The site to be bound on this target, a DUF1653 domain-containing protein from Pandoraea, poses an awkward chemical problem. It is almost all loop, with prolines, valines and a methionine strung among acidic and small polar residues, so a binder has to cover nonpolar surface while leaving carboxylates and backbone amides with water or a partner. The binder here is a nanobody. Nothing was measured: all structures and outcomes are computational predictions.

Target sequence: MLSNVPVSSAESTPEIEAFRPGVYRHYKGNCYLALGIARADETDEPVVVYTRLYPREGLPMSTRLLRIWNEPVMTDDGPVARFTYIGHTTPAA

Starting nanobody: QLQLVESGGGLVQAGGSMRLSCAASRNTLNYLVGWHRQAPGKQRELVAKIFGDDTDIADSVKGRFTISRDNTKNTVYLQMNSLKVEDTAVYYCAAARVGLTQAYWGQGTQVTVSS

Co-folded model of the target and the binder:
């Protein structure tokens, strides 16, 4: 279920409304589950709350500014999405 | 839709200079724009990129190449100095809009550096 801000539509942006919770592939190959959008309390900026879907030491959950989540990355093979939506399941290992 | 057209390539002697142009069909201020190249038998590689006034140049050409833009002409330039034979390649312009992930590519322009 997508989380909506319980305020007037003036506080909602097209980027927030277009965001899809679910499984994303980072351009370096690892997968993450995006839980939704939160408001950063100190800055009032929207952040994606997400968790890694691979084993690694340390805290598994992180936040990333929504605008950075959506930024393209310029690679040797051209521009690619930083995170690509792939649905609600990870690809088989 | 964004259209990109590269121009300015050709034959140049080693040690020479050349400027490539990437003409866009509209303003690219909100786009990450990059120059790539692909030499025969090699993989494509990023050479330089620009977003707004922020530029980044690949280590292999740092100090010899620079990237710039002229927003009145919707054009991004690659200035290539001190050219070497190994710079011989097809050079491509690529762009993607910040906030969206669709990529746009030009057709490429040939640069040939002769010894």
């Amino acid at each position: 279920m997508l989380s909506n801000v319980p305020v007037s539509s003036a506080e909602s942006t097209p980027e927030i409304e277009a965001f899809r919770p679910g499984v994303y592939r980072h351009y370096k190959g690892n997968c993450y589950l995006a839980l939704g959008i939160a408001r950063a309390d100190e800055t009032d900026e929207p952040v994606v709350v997400y968790t890694r879907l691979y084993p690694r030491e340390g805290l598994p959950m992180s936040t990333r500014l929504l605008r950075i989540w959506n930024e393209p990355v310029m690679t040797d093979d051209g521009p690619v999405a930083r995170f690509t939506y792939i649905g609600h399941t990870t690809p088989a290992a | 839709q964004l259209q990109l057209v590269e121009s300015g390539g050709g034959l140049v002697q080693a040690g020479g200079s050349m400027r490539l142009s990437c003409a866009a069909s509209r303003n690219t201020l909100n786009y990450l724009v990059g120059w790539h190249r692909q030499a025969p038998g090699k993989q494509r590689e990023l050479v330089a990129k620009i977003f707004g006034d922020d530029t980044d140049i690949a280590d292999s050409v740092k100090g010899r190449f620079t990237i710039s833009r002229d927003n009145t002409k919707n054009t991004v330039y690659l200035q290539m100095n001190s050219l070497k034979v190994e710079d011989t390649a097809v050079y491509y312009c690529a762009a993607a809009r910040v906030g969206l992930t669709q990529a746009y590519w030009g057709q490429g322009t040939q640069v040939t550096v002769s010894s």

Numbering runs sequentially along each chain, not by an antibody scheme. The site extends from the target's helical N70 through the loop E71 to A81. At the start, the binder's L32 in CDR1 lies against target P72, V73 and M74, and its H36, L46 and K49 also gather around that methionine. H36 hydrogen-bonds to the backbone of target T75, and the L46 backbone to target D76. Further along the binder, A96 meets target P72 and P79, T101 meets A81, A103 meets P79, and W105 covers D77 and G78. Each design is compared with its parent, the best design up to that point.

## Design 1: A94F

When introduced into this binder, A94F is predicted to impair binding severely. In the parent, A94 sits at the base of CDR3 and just grazes target M74 and P79. With phenylalanine there, the complex cannot be modelled with confidence. I suspect the ring needs space that the target loop occupies. The starting design remains the parent.

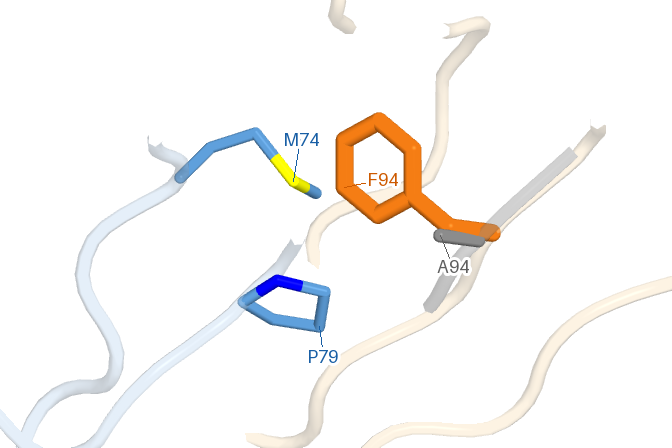
A94F laid onto the parent's pose, with the old side chain gray, the new one orange and target M74 and P79 blue. Only one of the repeated predictions is pictured each time, with dashes for its possible hydrogen bonds; some don't hold up in repeat predictions, and the text doesn't count them.

## Design 2: L32V + K49F + L100Y

Taken as a set, L32V + K49F + L100Y may well bind less tightly than the parent, according to the prediction. L32 covers target P72, V73 and M74, K49 in CDR2 leans on M74, and L100 in CDR3 only brushes P72. The variant has no reliable placement, so I can neither describe new contacts nor divide the blame. None of the three is kept.

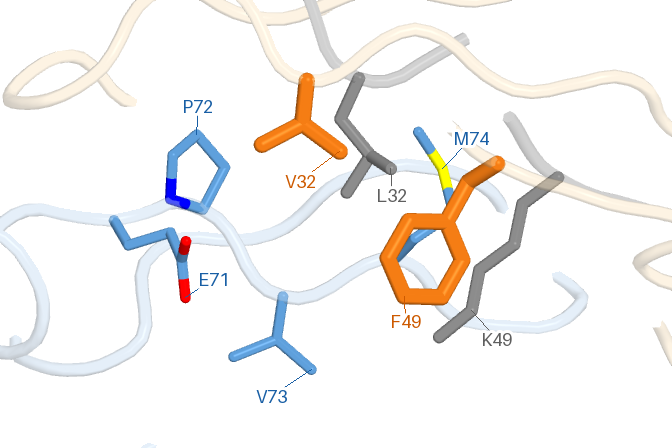
L32V and K49F beside target E71, P72, V73 and M74.

## Design 3: L32Y

By the model's reckoning, L32Y is a weaker binder than the parent. Leucine fits against the target's nonpolar run from P72 to M74, whereas tyrosine leaves the binding mode uncertain. A longer, rigid ring with a polar tip probably suits that surface less well, and leucine stays.

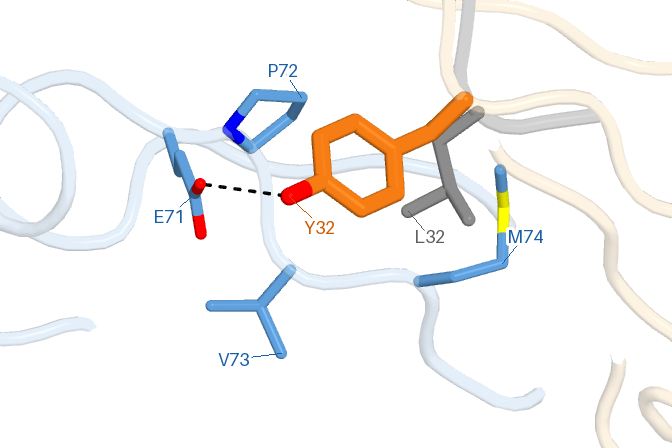
L32Y with target E71, P72, V73 and M74.

## Design 4: T101Q

Predicted affinity following T101Q stays about level with the parent's. In this CDR3 position, glutamine keeps threonine's contact with target A81 and adds a hydrogen bond to the backbone of target F83. That bond may merely repay the cost of taking both partners out of water. The mutation is not carried forward.

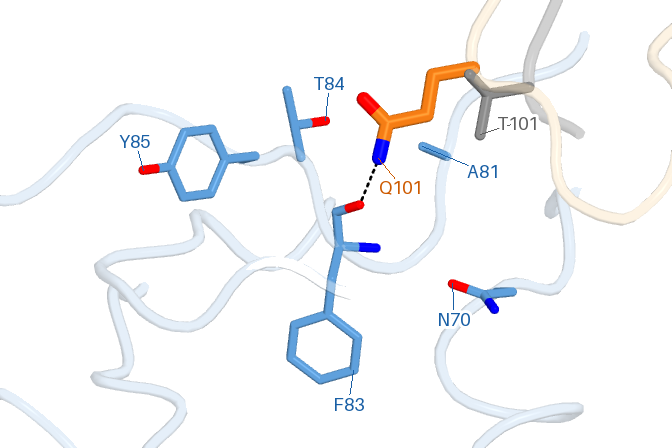
T101Q with target N70, A81, F83, T84 and Y85.

## Design 5: I57L

Introducing I57L has essentially no effect on computed binding. Neither isomer makes lasting contact with the target from this CDR2 position, so the interface presumably has little to notice. The parent is unchanged.

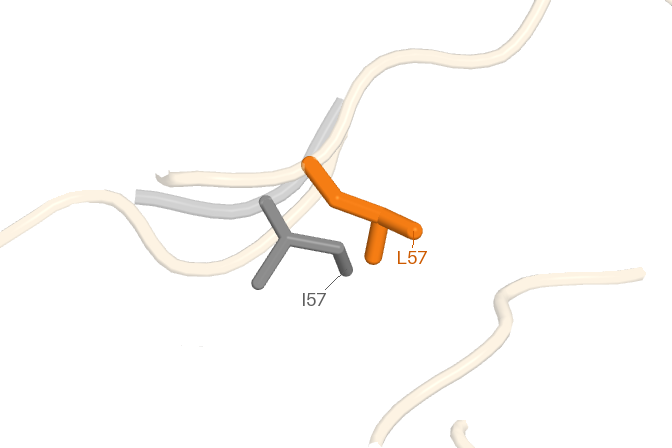
I57L, with no target residue near enough to draw.

## Design 6: L100G

Taken alone, L100G is predicted to bind more tightly than the parent. Leucine only skims target P72, and glycine only skims target A81, so the contacts do not explain the gain. Perhaps glycine lets CDR3 turn more comfortably while removing a greasy side chain that had little to lie against. L100G joins the parent.

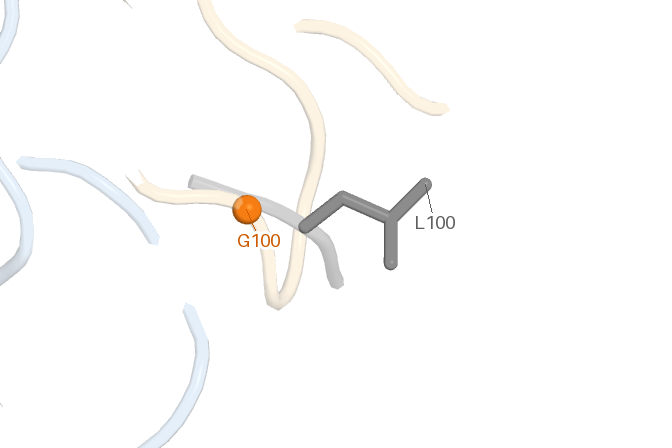
L100G, with no target residue close enough to appear.

## Design 7: A103V

The model makes A103V a weaker binder than its parent. Alanine and valine both rest on target P79 from the end of CDR3, so the extra carbons find no new partner. My guess is that a branched side chain crowds a contact that a methyl already fills. Alanine is retained.

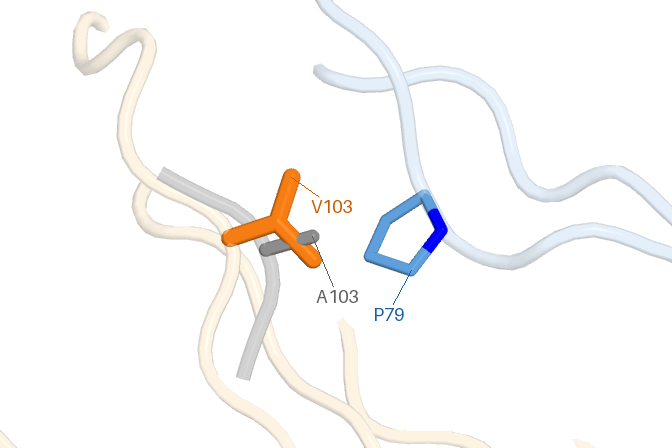
A103V against target P79.

## Design 8: F51L

With the parent as reference, computed affinity increases following F51L. Phenylalanine in CDR2 makes only glancing contact with target E71, while leucine settles against it. Glutamate has methylene groups that an aliphatic neighbor can cover, and leucine may fit them more easily than a flat ring does. The parent now carries F51L + L100G.

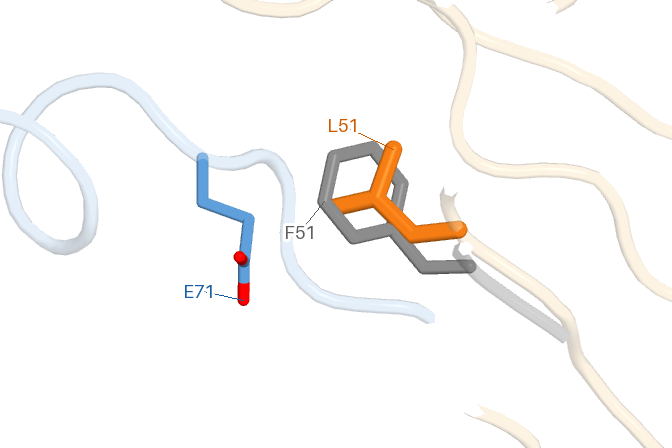
F51L next to target E71.

## Design 9: G99S

Placed in this binder, G99S impairs predicted binding. G99 in CDR3 makes a main-chain hydrogen bond with the backbone of target N70. Serine preserves it, but the binder's neighboring V98 loses its packing against N70. That suggests a side chain here shifts the loop, and glycine is kept.

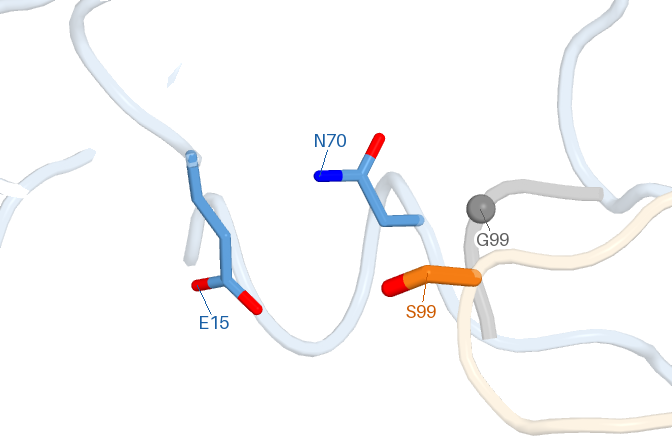
G99S near target E15 and N70.

## Design 10: G99Y

On its own, G99Y is expected to bind less tightly than the parent. Tyrosine retains glycine's backbone bond to target N70 and adds packing against target E15 and N70, yet the binder's V98 again loses its contact. Since small and large replacements share this loss, I infer that glycine's backbone freedom matters more than the added surface. G99 stays.

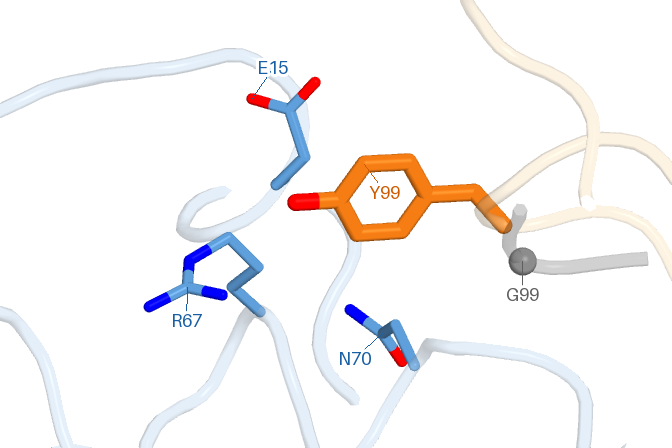
G99Y with target E15, R67 and N70.

## Design 11: R97Y

As modelled, R97Y is a weaker binder than the parent. Both arginine and tyrosine scarcely reach target P72 from CDR3, so the contacts offer no explanation. The mutation is dropped.

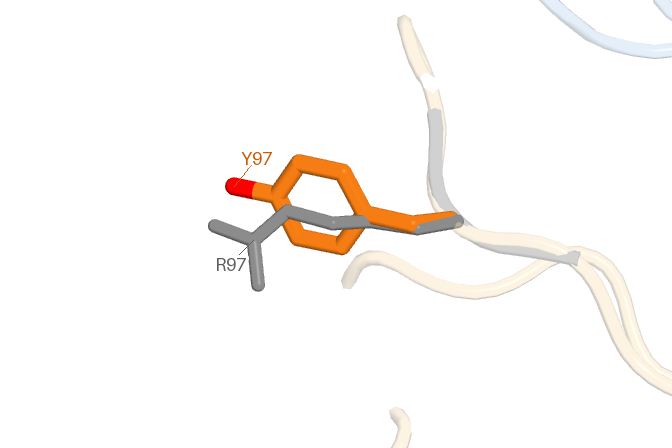
R97Y, with no target residue within drawing distance.

## Design 12: A95L

Predicted affinity decreases from the parent's following A95L. This CDR3 alanine is in marginal contact with target P79, and leucine does no more. Its bulk might disturb the nanobody's own packing, though the target contacts cannot tell us. Alanine remains.

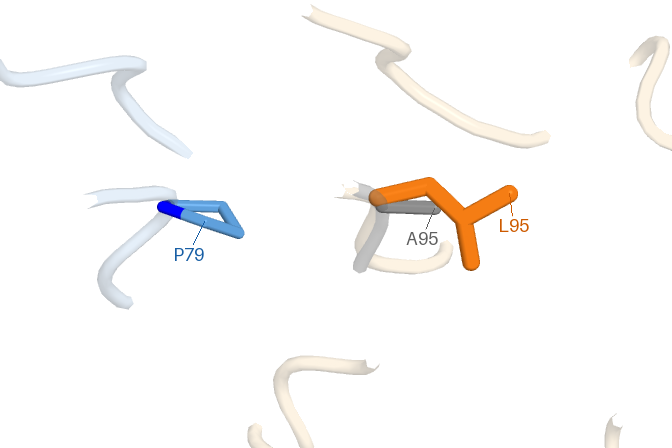
A95L and target P79.

## Design 13: A94L

When introduced into the parent, A94L greatly impairs modelled binding. By now A94 sits properly against target P79, and with leucine no dependable complex emerges. This echoes the phenylalanine result and points to size, more than aromaticity, as the likely trouble. The parent stands.

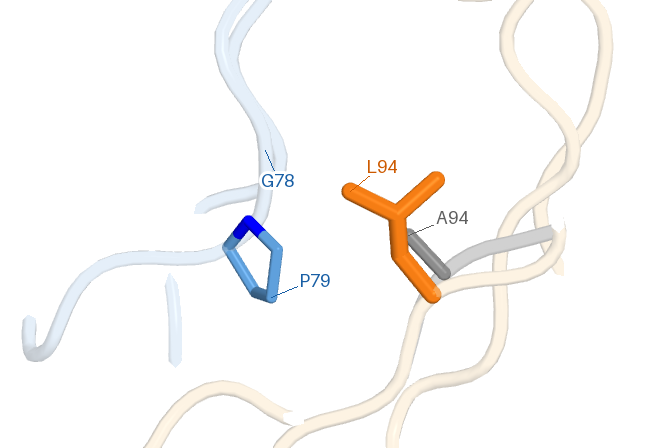
A94L beside target G78 and P79.

## Design 14: L32D

Taken alone, L32D is predicted to bind far less tightly than the parent. Leucine's packing across target P72, V73 and M74 gives way to a complex too uncertain to interpret. A carboxylate would have to shed water against nonpolar side chains that offer no countercharge, a plausible reason for so large a loss. Leucine is retained.

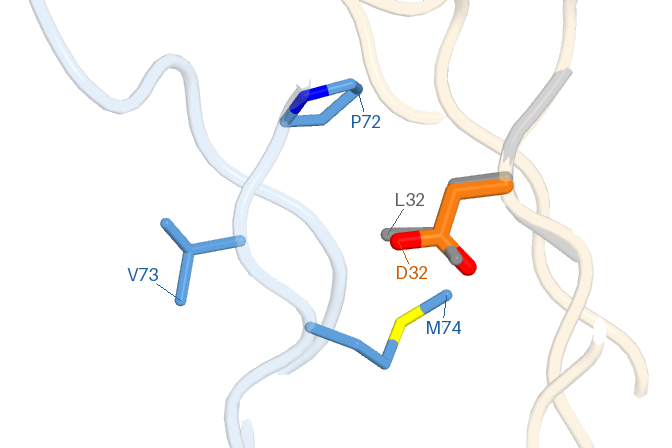
L32D laid onto the parent's pose, with target P72, V73 and M74.

## Design 15: D53G + A96M + R97E

By the model's reckoning, D53G + A96M + R97E is a stronger binder than the parent. Where A96 in CDR3 meets target P72 and P79, methionine keeps both and extends to V80 and A81, as suits a flexible, nonpolar chain. Binder position 53 in CDR2 has no persistent target contact before or after, and position 97 still only grazes P72. Methionine is the tempting explanation, but no variant isolates it, so the credit belongs to the set. All three enter the parent.

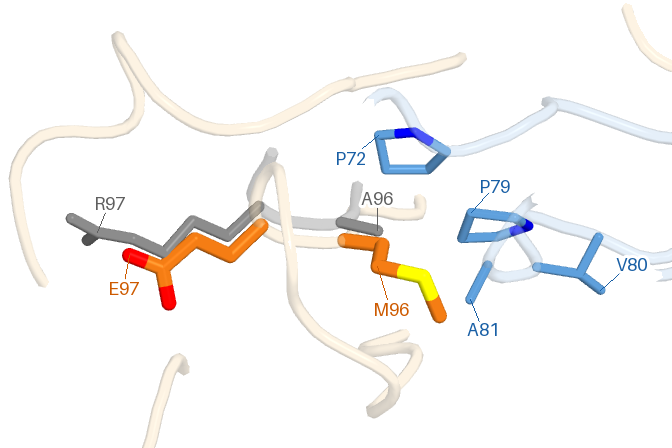
A96M and R97E with target P72, P79, V80 and A81.

## Design 16: G34W + M96W + T101M

Computed affinity falls far below the parent's following G34W + M96W + T101M. In the parent, G34 in CDR1 lightly touches target M74, M96 spans target P72 and P79 to A81, and T101 now only brushes A81. The variant cannot be placed reliably. Two tryptophans could well overfill this face, but the individual effects are inseparable, and the set is discarded.

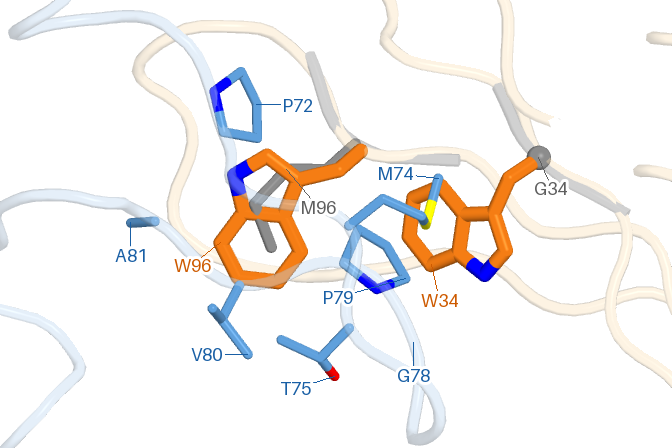
M96W and G34W laid onto the parent's pose, with target residues including P72, M74, P79 and A81.

## Design 17: L32V

Introduced into this binder, L32V has no appreciable effect on predicted binding. Valine holds on to target P72 and M74 but gives up leucine's contact with V73, which therefore seems dispensable. This hints that L32V was not the main problem in design 2, although the parent has changed since. With nothing gained, leucine stays.

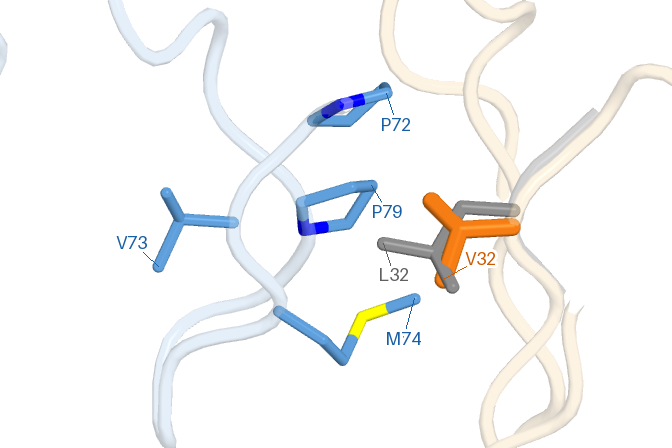
L32V with target P72, V73, M74 and P79.

## Design 18: A94W

By itself, A94W is expected to bind much less tightly than the parent. Alanine's methyl lies against target P79, while tryptophan yields no trustworthy arrangement of the two proteins. As with phenylalanine and leucine, lack of room is the simplest reading, and the mutation is not kept.

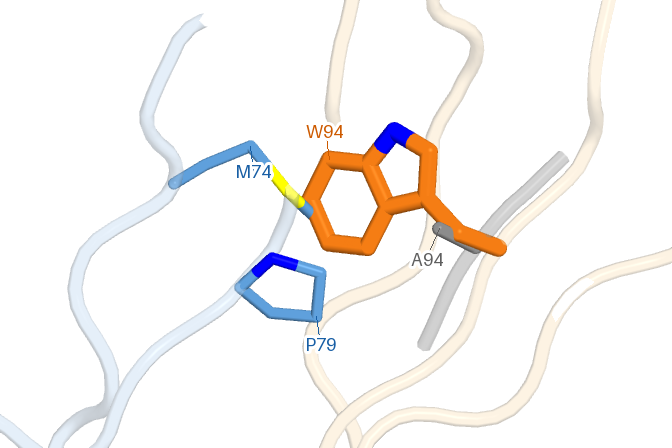
A94W laid onto the parent's pose, with target M74 and P79.

## The resulting nanobody

The best design overall is design 15, which carries F51L + D53G + A96M + R97E + L100G. It is predicted to bind far better than the starting nanobody, and its interface is modelled with confidence.

Final sequence: QLQLVESGGGLVQAGGSMRLSCAASRNTLNYLVGWHRQAPGKQRELVAKILGGDTDIADSVKGRFTISRDNTKNTVYLQMNSLKVEDTAVYYCAAMEVGGTQAYWGQGTQVTVSS

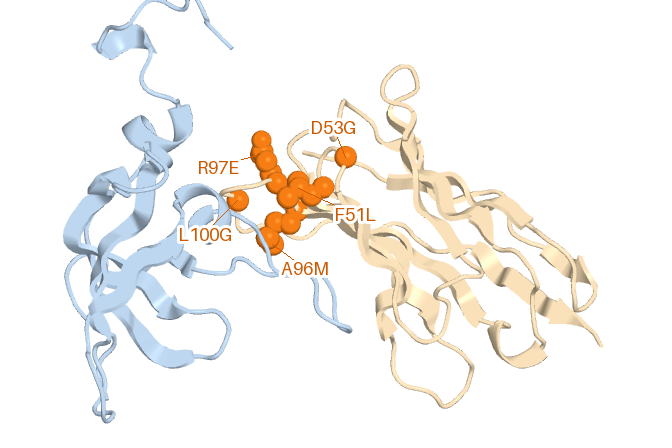
The whole final complex, with the target pale blue, the binder pale orange and the side chains that differ from the start as orange spheres.

## What this target wants

The predictions favor aliphatic side chains, closely matched in size, against the target's prolines and methionine. Binder position 32 takes leucine or valine over target P72 and M74, while tyrosine does worse and aspartate much worse. Leucine is preferred to phenylalanine at binder position 51, against target E71. Methionine at 96 bridges target P72 and the stretch from P79 to A81, though its support comes only in company with D53G and R97E. The binder's H36, L46, K49 and W105 hold the target from M74 to G78 through packing and hydrogen bonds, but none is varied alone, so their preferences remain open.

Elsewhere in CDR3, the predictions mostly favor small residues. Alanine suits 94, 95 and 103 around target P79, and bulk at 94 is especially to be avoided. Glycine is preferred at 100, and also at 99, where the backbone bonds to target N70 and both replacements cost V98 its packing. Tyrosine at 97 is disfavored for reasons the contacts do not reveal. Finally, an extra contact need not improve predicted binding: the new hydrogen bond from Q101 brings no clear gain, and the new packing from Y99 comes with a net loss.